How does a nanobody grip a site where greasy and aromatic side chains lie among acidic ones? It has to cover the nonpolar surface while accommodating polar groups that would otherwise be surrounded by water. The target here is a putative hydrolase from Holospora, possibly one domain of it.

Target sequence: MNEKVCGSLKSIYAMKDYIFKASQKERARLILFHGYGANGENLAPCGEYLHQKNPNLSVIVPDGHECFEGSSDRTGRQWFSLSAFCESDLLSANGYVSTLQYAIERSARVVAKRFESYMCDSVPLILAGFSQGAALACHLGLLHMPCSAVLGFSGFYRIRTQPVYFPKFWLYHGAKDDVVPLKALEFTCQDFFAHHLSLEQWVDLDAAHNISIDGLNHASAFLERTLNRSTYTK

Starting nanobody: EVQLVESGGGVVQPGGSLRLSCAASGFTFSLYFMYWYRQAAGIERELIATIAPGGKTAYVDSVKGRFTISRDNSENTMYLQMNSLRAEDTGLYYCARSYYSPLFLDYWGQGTLVTVSS

The two are predicted to dock like this:
């Protein structure tokens, strides 16, 4: 077993995928992307919950392919850097957004290659993510990975490239989110509306920067509707 | 609750130095972009410096080379080392935070006063 060395010779961290295989006939696979500085283990309980509520759903909760840059702790992961910006980008909203889009695109190419076999499978793909992972899931679903749906939890994404694919979107946000403010959802929805994307949104009035149980229940209901439309056999 | 508490302000002669601190609590400090702003009397707050979660820094031209922003994630504290101070540096210095993107500055400290006077 090869272990990926996280940009350093100081320690060895083995990337993991937490997998919850469908307990009934597999009708879809969901990839759940974690947030900045977290990992697959942190988000695995949410993945397990979705899997238990939807027995025809396989759920994969992978570790990000980069070491977390904000700490010497080797267990934190990220999908793309928030420190790759030049000085002028850190001082300007426009520069920051453009450089962020580039970082997301680079990460998306790595992820699409990592999971390329899922794009050629007869089993439909669903993408989901939290925070930084939500932005990645949206970008992948619009530009790189044909999928039936994208679920975004507490994210922020701006459309800067004309979409190639048109999955169904479900977007969740906590109204009390003090990390990614509720206004980020408004900006995201504005872009999605302008591109005529299929979009449902749900705001938890009591949640902050977290996925609430109510949020998971609403996500599960959306998944059930999505899977049932895929079940025409006769 | 989120709190940002600045300290280290005071009166100093031109050419002198001060070190400001911003003690953070109520959130996961290591995940945030942190900022120093200053406000002179009768002027809007101006950005001075920022430091990203990964430690990369940026400065406006008026302070570049004289001021150094730093962070200690284990102490939940950000610092501003101010050297070669000038009368124009007089003002109220605020720390602020944003997650993920500088677009979402959402919390400010109360400020600490720096007076550069002979």
């Amino acid at each position: 077993m090869n272990e990926k060395v996280c940009g350093s010779l100081k320690s060895i961290y083995a990337m993991k995928d937490y997998i919850f295989k469908a307990s009934q006939k597999e009708r879809a696979r969901l990839i759940l992307f974690h947030g900045y500085g977290a990992n697959g283990e942190n988000l695995a309980p949410c993945g397990e919950y979705l899997h238990q509520k939807n027995p025809n759903l396989s759920v994969i909760v992978p570790d990000g392919h980069e070491c977390f840059e904000g700490s010497s702790d080797r267990t934190g992961r990220q999908w793309f850097s928030l420190s790759a910006f030049c000085e002028s980008d850190l001082l300007s909203a426009n520069g920051y957004v453009s450089t962020l889009q580039y970082a997301i695109e680079r990460s998306a190419r790595v992820v699409a290659k990592r999971f390329e076999s899922y794009m050629c499978d007869s089993v439909p793909l669903i993408l989901a993510g939290f925070s930084q992972g939500a932005a990645l899931a949206c970008h992948l679903g619009l530009l790189h990975m044909p999928c039936s749906a994208v679920l975004g939890f507490s994210g922020f994404y701006r459309i800067r490239t004309q979409p190639v694919y048109f999955p169904k979107f479900w977007l969740y946000h906590g109204a009390k989110d003090d990390v990614v403010p509720l206004k980020a959802l408004e900006f995201t929805c504005q872009d999605f509306f302008a591109h005529h994307l299929s979009l449902e949104q749900w705001v938890d009035l009591d949640a902050a920067h977290n996925i609430s149980i109510d949020g998971l229940n609403h996500a599960s209901a959306f998944l059930e509707r999505t899977l049932n439309r895929s079940t025409y056999t006769k | 609750e989120v709190q940002l508490v600045e300290s280290g302000g005071g009166v100093v002669q031109p050419g002198g130095s001060l070190r400001l601190s911003c003690a953070a609590s109520g959130f996961t400090f290591s995940l945030y972009f942190m900022y120093w702003y200053r406000q002179a009397a009768g002027i809007e707050r101006e950005l001075i410096a920022t430091i990203a979660p990964g430690g990369k820094t940026a400065y406006v031209d008026s302070v570049k080379g004289r001021f150094t922003i730093s962070r200690d994630n284990s102490e939940n504290t950000m610092y501003l080392q101010m050297n070669s101070l000038r009368a124009e540096d007089t003002g109220l210095y605020y720390c602020a935070r944003s997650y993920y993107s500088p677009l979402f500055l959402d919390y400010w400290g109360q400020g600490t006063l720096v007076t550069v006077s002979s």

Nothing is measured in a lab: every structure and outcome is a computational prediction. Numbering runs sequentially along each chain, not by an antibody scheme, and CDR1, CDR2 and CDR3 are the nanobody's binding loops. Each candidate is built from and compared with the best design so far, the incumbent. The starting nanobody cannot be placed reliably on the target, so its contacts are unknown.

Problem: Is L103V, which shortens a nonpolar CDR3 side chain, likely to strengthen binding?

Solution: No, it is predicted to be neutral, and the starting design stays. The placement remains too uncertain to say why.

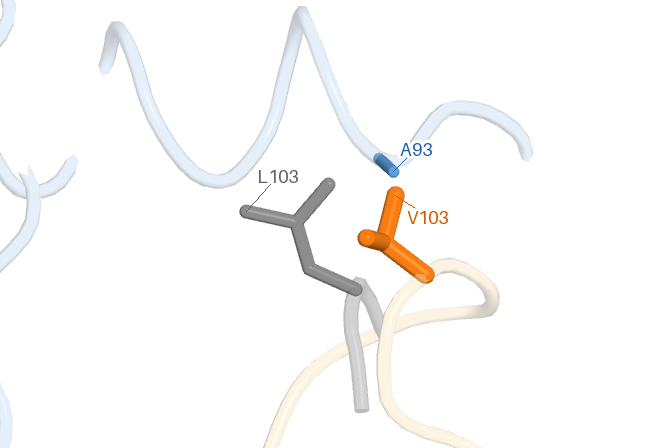
L103V near target Ala93, with the old binder overlaid on the new pose, the old side chain gray, the new one orange and the target blue. In every panel, a dashed line is a polar contact in that particular model; the text follows the consensus of the predictions, so the two can differ.

Problem: Is putting methionine in both CDR2 and CDR3, with T50M and F104M, an upgrade?

Solution: No, it is a predicted downgrade and is dropped. No dependable pose emerges, and neither substitution can be blamed alone.

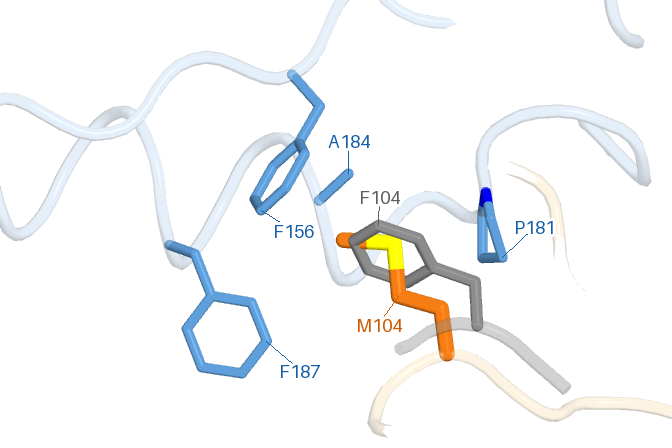
F104M with target Phe156, Pro181, Ala184 and Phe187.

Problem: S101R trades a small CDR3 serine for a long, positive arginine. Where does this candidate stand?

Solution: Behind the incumbent in predicted binding. Bulk or charge may be unwelcome here, but there are no trustworthy contacts to check.

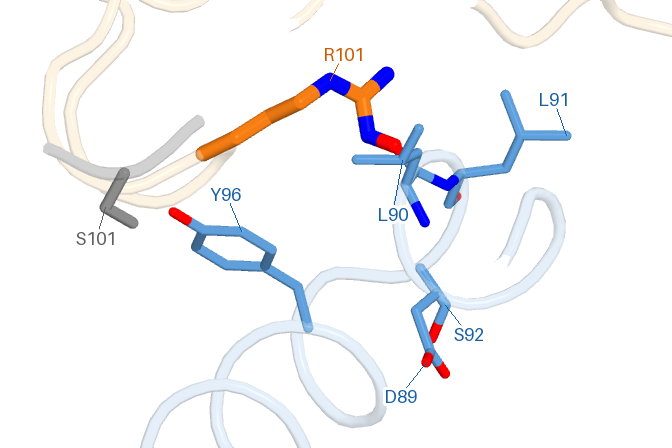
S101R with target Asp89, Leu90, Leu91, Ser92 and Tyr96.

Problem: Y32W enlarges a CDR1 ring, while Y100F removes a CDR3 hydroxyl. Would this candidate be preferred?

Solution: No, the prediction favors neither design, so the incumbent stays. The binding geometry is still unresolved.

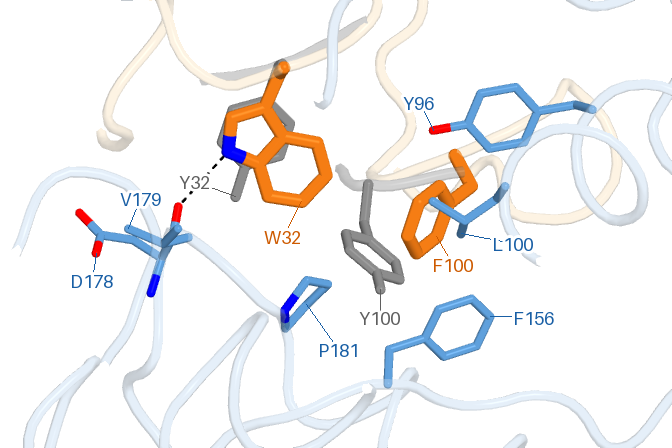
Y32W and Y100F, old binder overlaid on the new pose, with target Tyr96, Leu100, Phe156 and Val179.

Problem: How does Y99N, replacing a CDR3 ring with a small amide, change affinity?

Solution: Predicted affinity is about the same, and Tyr99 stays. With neither design settled on the target, this says little about the ring's value.

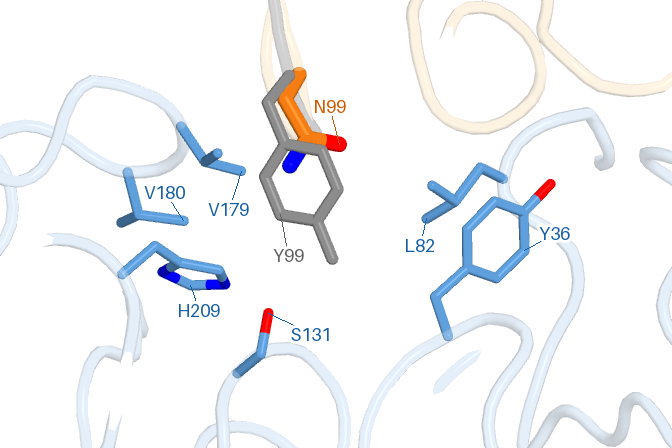
Y99N with target Tyr36, Leu82, Ser131, Val179 and Val180.

Problem: What is the effect of D106P, which exchanges a negative CDR3 aspartate for proline?

Solution: Favorable: predicted binding improves, and this becomes the incumbent, now with a credible pose. Pro106 itself makes no consistent target contact. Removing a negative charge in the vicinity of target Asp178 may help, as may a change in loop shape.

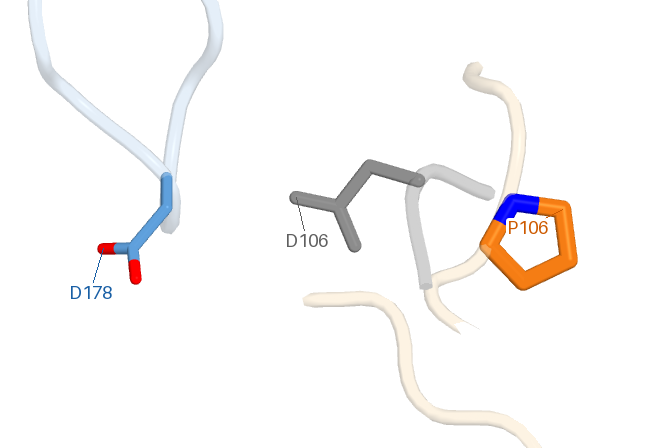
D106P with target Asp178.

Problem: CDR1's Phe33 rests against target Leu82 and Leu90, and CDR3's Tyr100 against target Tyr96, Leu100, Phe156 and Val180. Are F33Y and Y100F together likely to strengthen binding?

Solution: No, they are predicted to weaken it and are discarded. The pose becomes uncertain again. A new hydroxyl beside two leucines could be costly, as could losing the one on Tyr100, but the pair does not separate these effects.

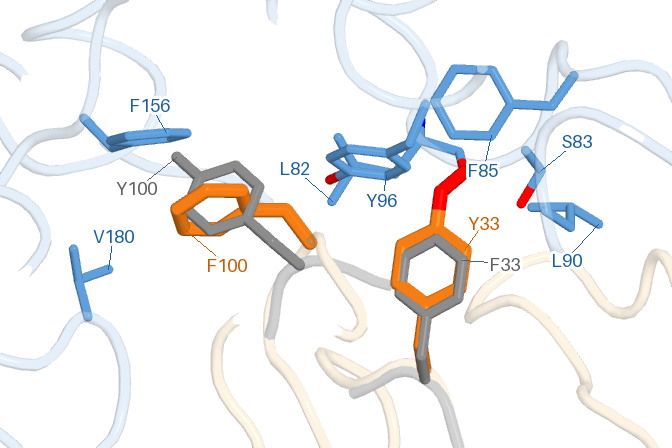
F33Y and Y100F with target Leu82, Leu90, Tyr96, Phe156 and Val180.

Problem: CDR3's Leu103 nestles among target Ala93, Tyr96, Val97 and Phe156. Is L103P an upgrade?

Solution: No, it is a computed downgrade, with no reliable placement. Proline has less reach and restricts the backbone, so it may fit this nonpolar patch poorly or distort the loop.

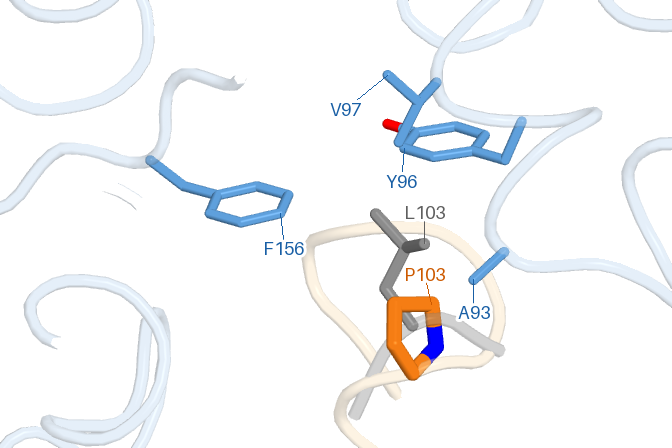
L103P with target Ala93, Tyr96, Val97 and Phe156.

Problem: CDR3's Ser101 lies against target Tyr96. Where does S101G, which removes the side chain, stand?

Solution: Far ahead in predicted binding, making it the incumbent. Gly101 only grazes target Tyr96, but binder Pro102 gains contact with target Leu91 and Ser92, and binder Phe33 with target Ser83. Glycine's small size and backbone freedom probably let its neighbors settle closer, which also fits arginine's poor showing here.

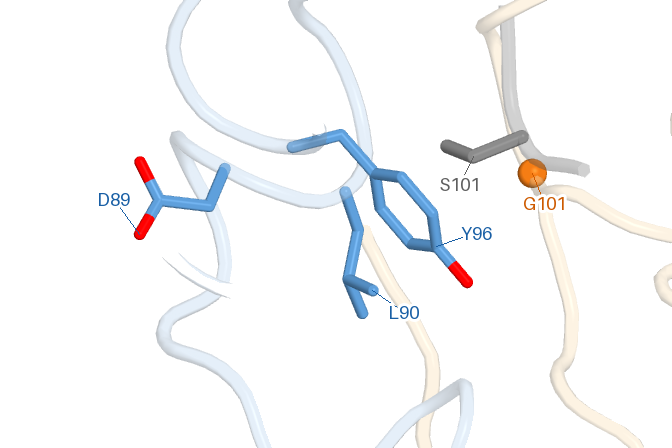
S101G with target Asp89, Leu90 and Tyr96.

Problem: CDR3's Phe104 meets target Phe156, Pro181, Ala184 and Phe187. Would F104V be preferred?

Solution: No, the incumbent is predicted to bind far better. Valine touches target Ala93 and Phe156 but misses the other three partners. Contacts shift elsewhere too: binder Thr50 gains a hydrogen bond to the backbone of target Leu90, while binder Pro53 and Ala58 lose target Tyr36 and Glu87, respectively. The large ring seems to seat the loop in a way valine cannot.

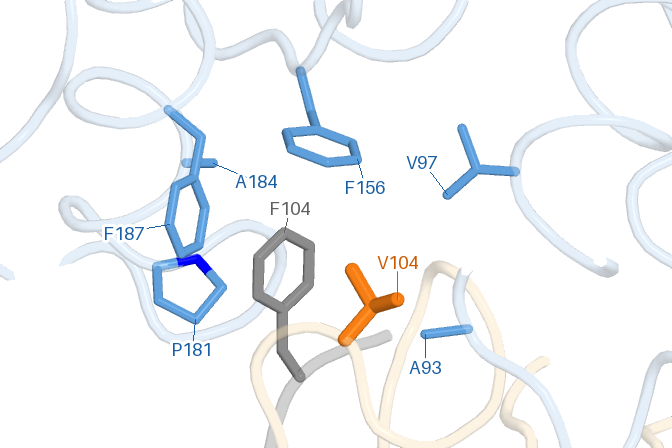
F104V with target Ala93, Phe156, Pro181, Ala184 and Phe187.

Problem: CDR2's Pro53 touches target Tyr36, and CDR3's Tyr100 now touches target Leu82, Tyr96, Leu100, Phe156 and Val180. How do P53A and Y100N together change affinity?

Solution: They sharply lower predicted affinity and leave the pose in doubt. A small amide is plausibly a poor replacement for a ring in such greasy surroundings, though losing the proline may also contribute.

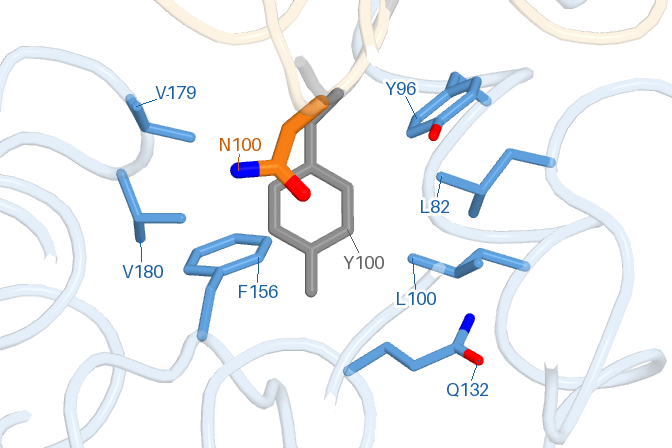
Y100N with target Leu82, Tyr96, Leu100, Phe156 and Val180.

Problem: CDR1's Leu31 leans on target Tyr36 and Phe68. What is the effect of L31Q?

Solution: Neutral in the prediction, so leucine stays. Glutamine keeps the contact with target Phe68 and hydrogen-bonds to the backbone of target Tyr36, apparently an even trade for the lost packing.

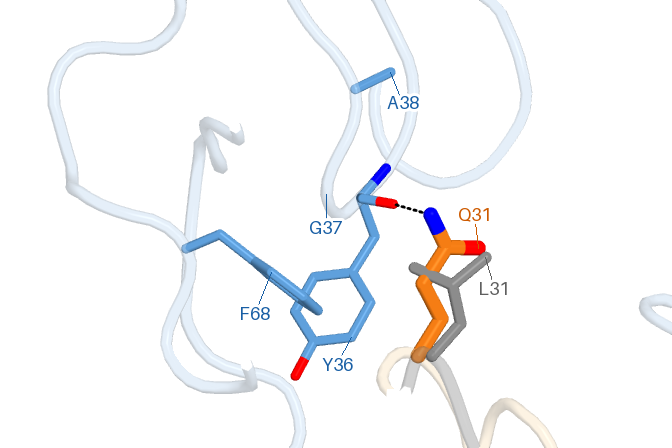
L31Q with target Tyr36, Gly37, Ala38 and Phe68.

Problem: CDR1's Tyr32 sits against target Val179. Is Y32F likely to strengthen binding?

Solution: Yes, predicted binding improves, and this candidate takes over. Phe32 touches the same valine, so the contacts do not explain the gain. Perhaps a ring without a hydroxyl is easier to bury there.

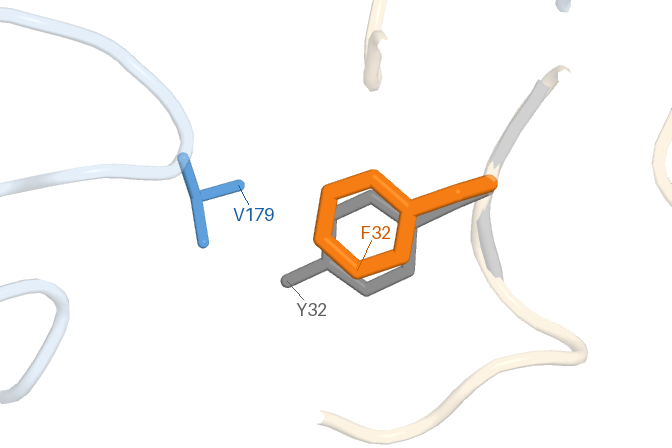
Y32F with target Val179.

Problem: CDR3's Arg97 forms a salt bridge with target Asp178 and a hydrogen bond to its backbone. Is R97N an upgrade?

Solution: No, it is a large predicted downgrade. Asn97 has no lasting target contact, and binder Tyr100 loses target Tyr96, although binder Thr50 picks up target Leu90. Short and uncharged, asparagine presumably cannot replace either of arginine's interactions.

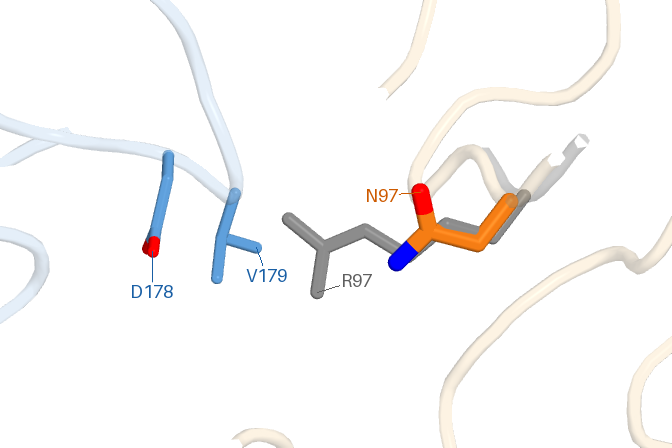
R97N with target Asp178 and Val179.

Problem: P53E puts an acid where CDR2's proline rests on target Tyr36. Where does this candidate stand?

Solution: Far behind the incumbent in predicted binding. Glu53 keeps that contact and adds hydrogen bonds to target Tyr36 and Ser83, but it lies close to target Glu69. Repulsion between the acids, perhaps with the loss of proline's rigidity, likely outweighs the new bonds.

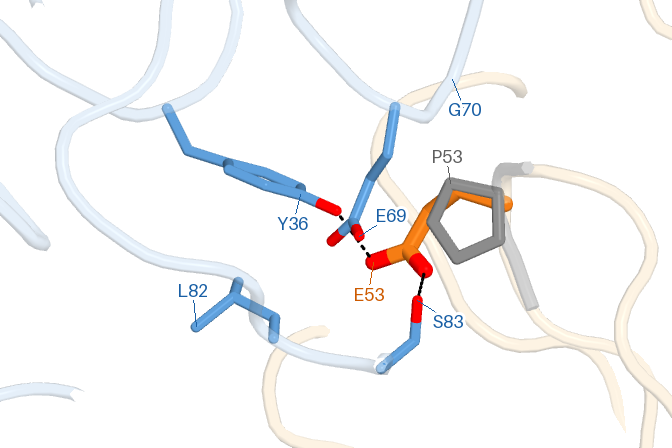
P53E with target Tyr36, Glu69 and Ser83.

Problem: In CDR3, Tyr99 contacts target Tyr36, Leu82, Val179 and Val180 and hydrogen-bonds to target Ser131, while Pro106 has no regular partner. Would a candidate with Y99F and P106R be preferred?

Solution: Yes, it is predicted to bind better, and both substitutions are kept. Phe99 retains the four packing partners without the hydrogen bond, and Arg106 reaches target Pro181. A plain ring may suit the largely nonpolar pocket, and a positive charge may suit the region around target Asp178, but neither substitution can take the credit alone.

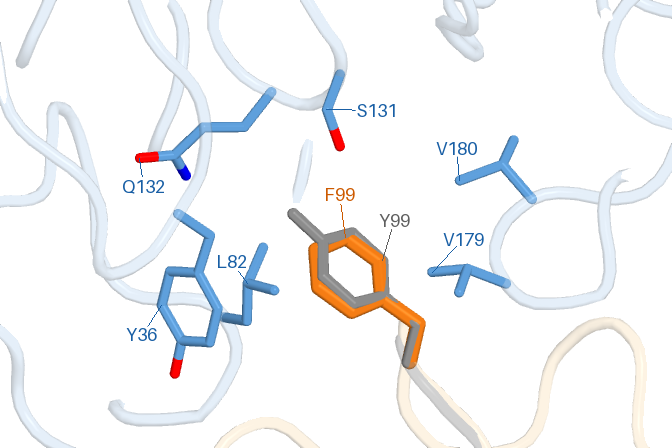
Y99F with target Tyr36, Leu82, Ser131, Val179 and Val180.

That candidate is the best overall. It differs from the start by Y32F, Y99F, S101G and D106R, the last by way of proline. Its predicted binding is far better than the starting nanobody's, and its interface is modelled with confidence.

Final nanobody: EVQLVESGGGVVQPGGSLRLSCAASGFTFSLFFMYWYRQAAGIERELIATIAPGGKTAYVDSVKGRFTISRDNSENTMYLQMNSLRAEDTGLYYCARSFYGPLFLRYWGQGTLVTVSS

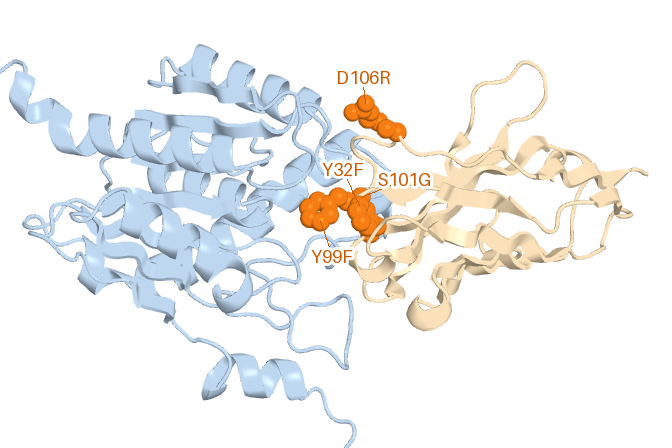
The final complex, with the target pale blue, the binder pale orange and side chains that differ from the start as orange spheres.

For this target, the predictions favor a nonpolar core supplied mainly by CDR3. Binder Phe99 and Tyr100 lay rings against target Leu82 and Val180, while binder Leu103 and a large aromatic at 104 gather around target Phe156. Glycine is favored at binder position 101, where it seems to let Pro102 fit against target Leu90 through Ser92. From the other loops, Phe32, Phe33 and Pro53 cover target Val179, Leu82 and Tyr36, respectively, and position 31 accepts leucine or glutamine.

Around that core, the predictions favor positive side chains facing the target's acids. Binder Arg97 pairs with target Asp178, and framework Lys64, though never varied, pairs with target Glu87. They argue against acids at binder positions 53 and 106, arginine at 101, proline at 103, and shortening Arg97 or Phe104. An added hydrogen bond is no guarantee of better predicted binding, particularly when it costs packing or brings like charges together.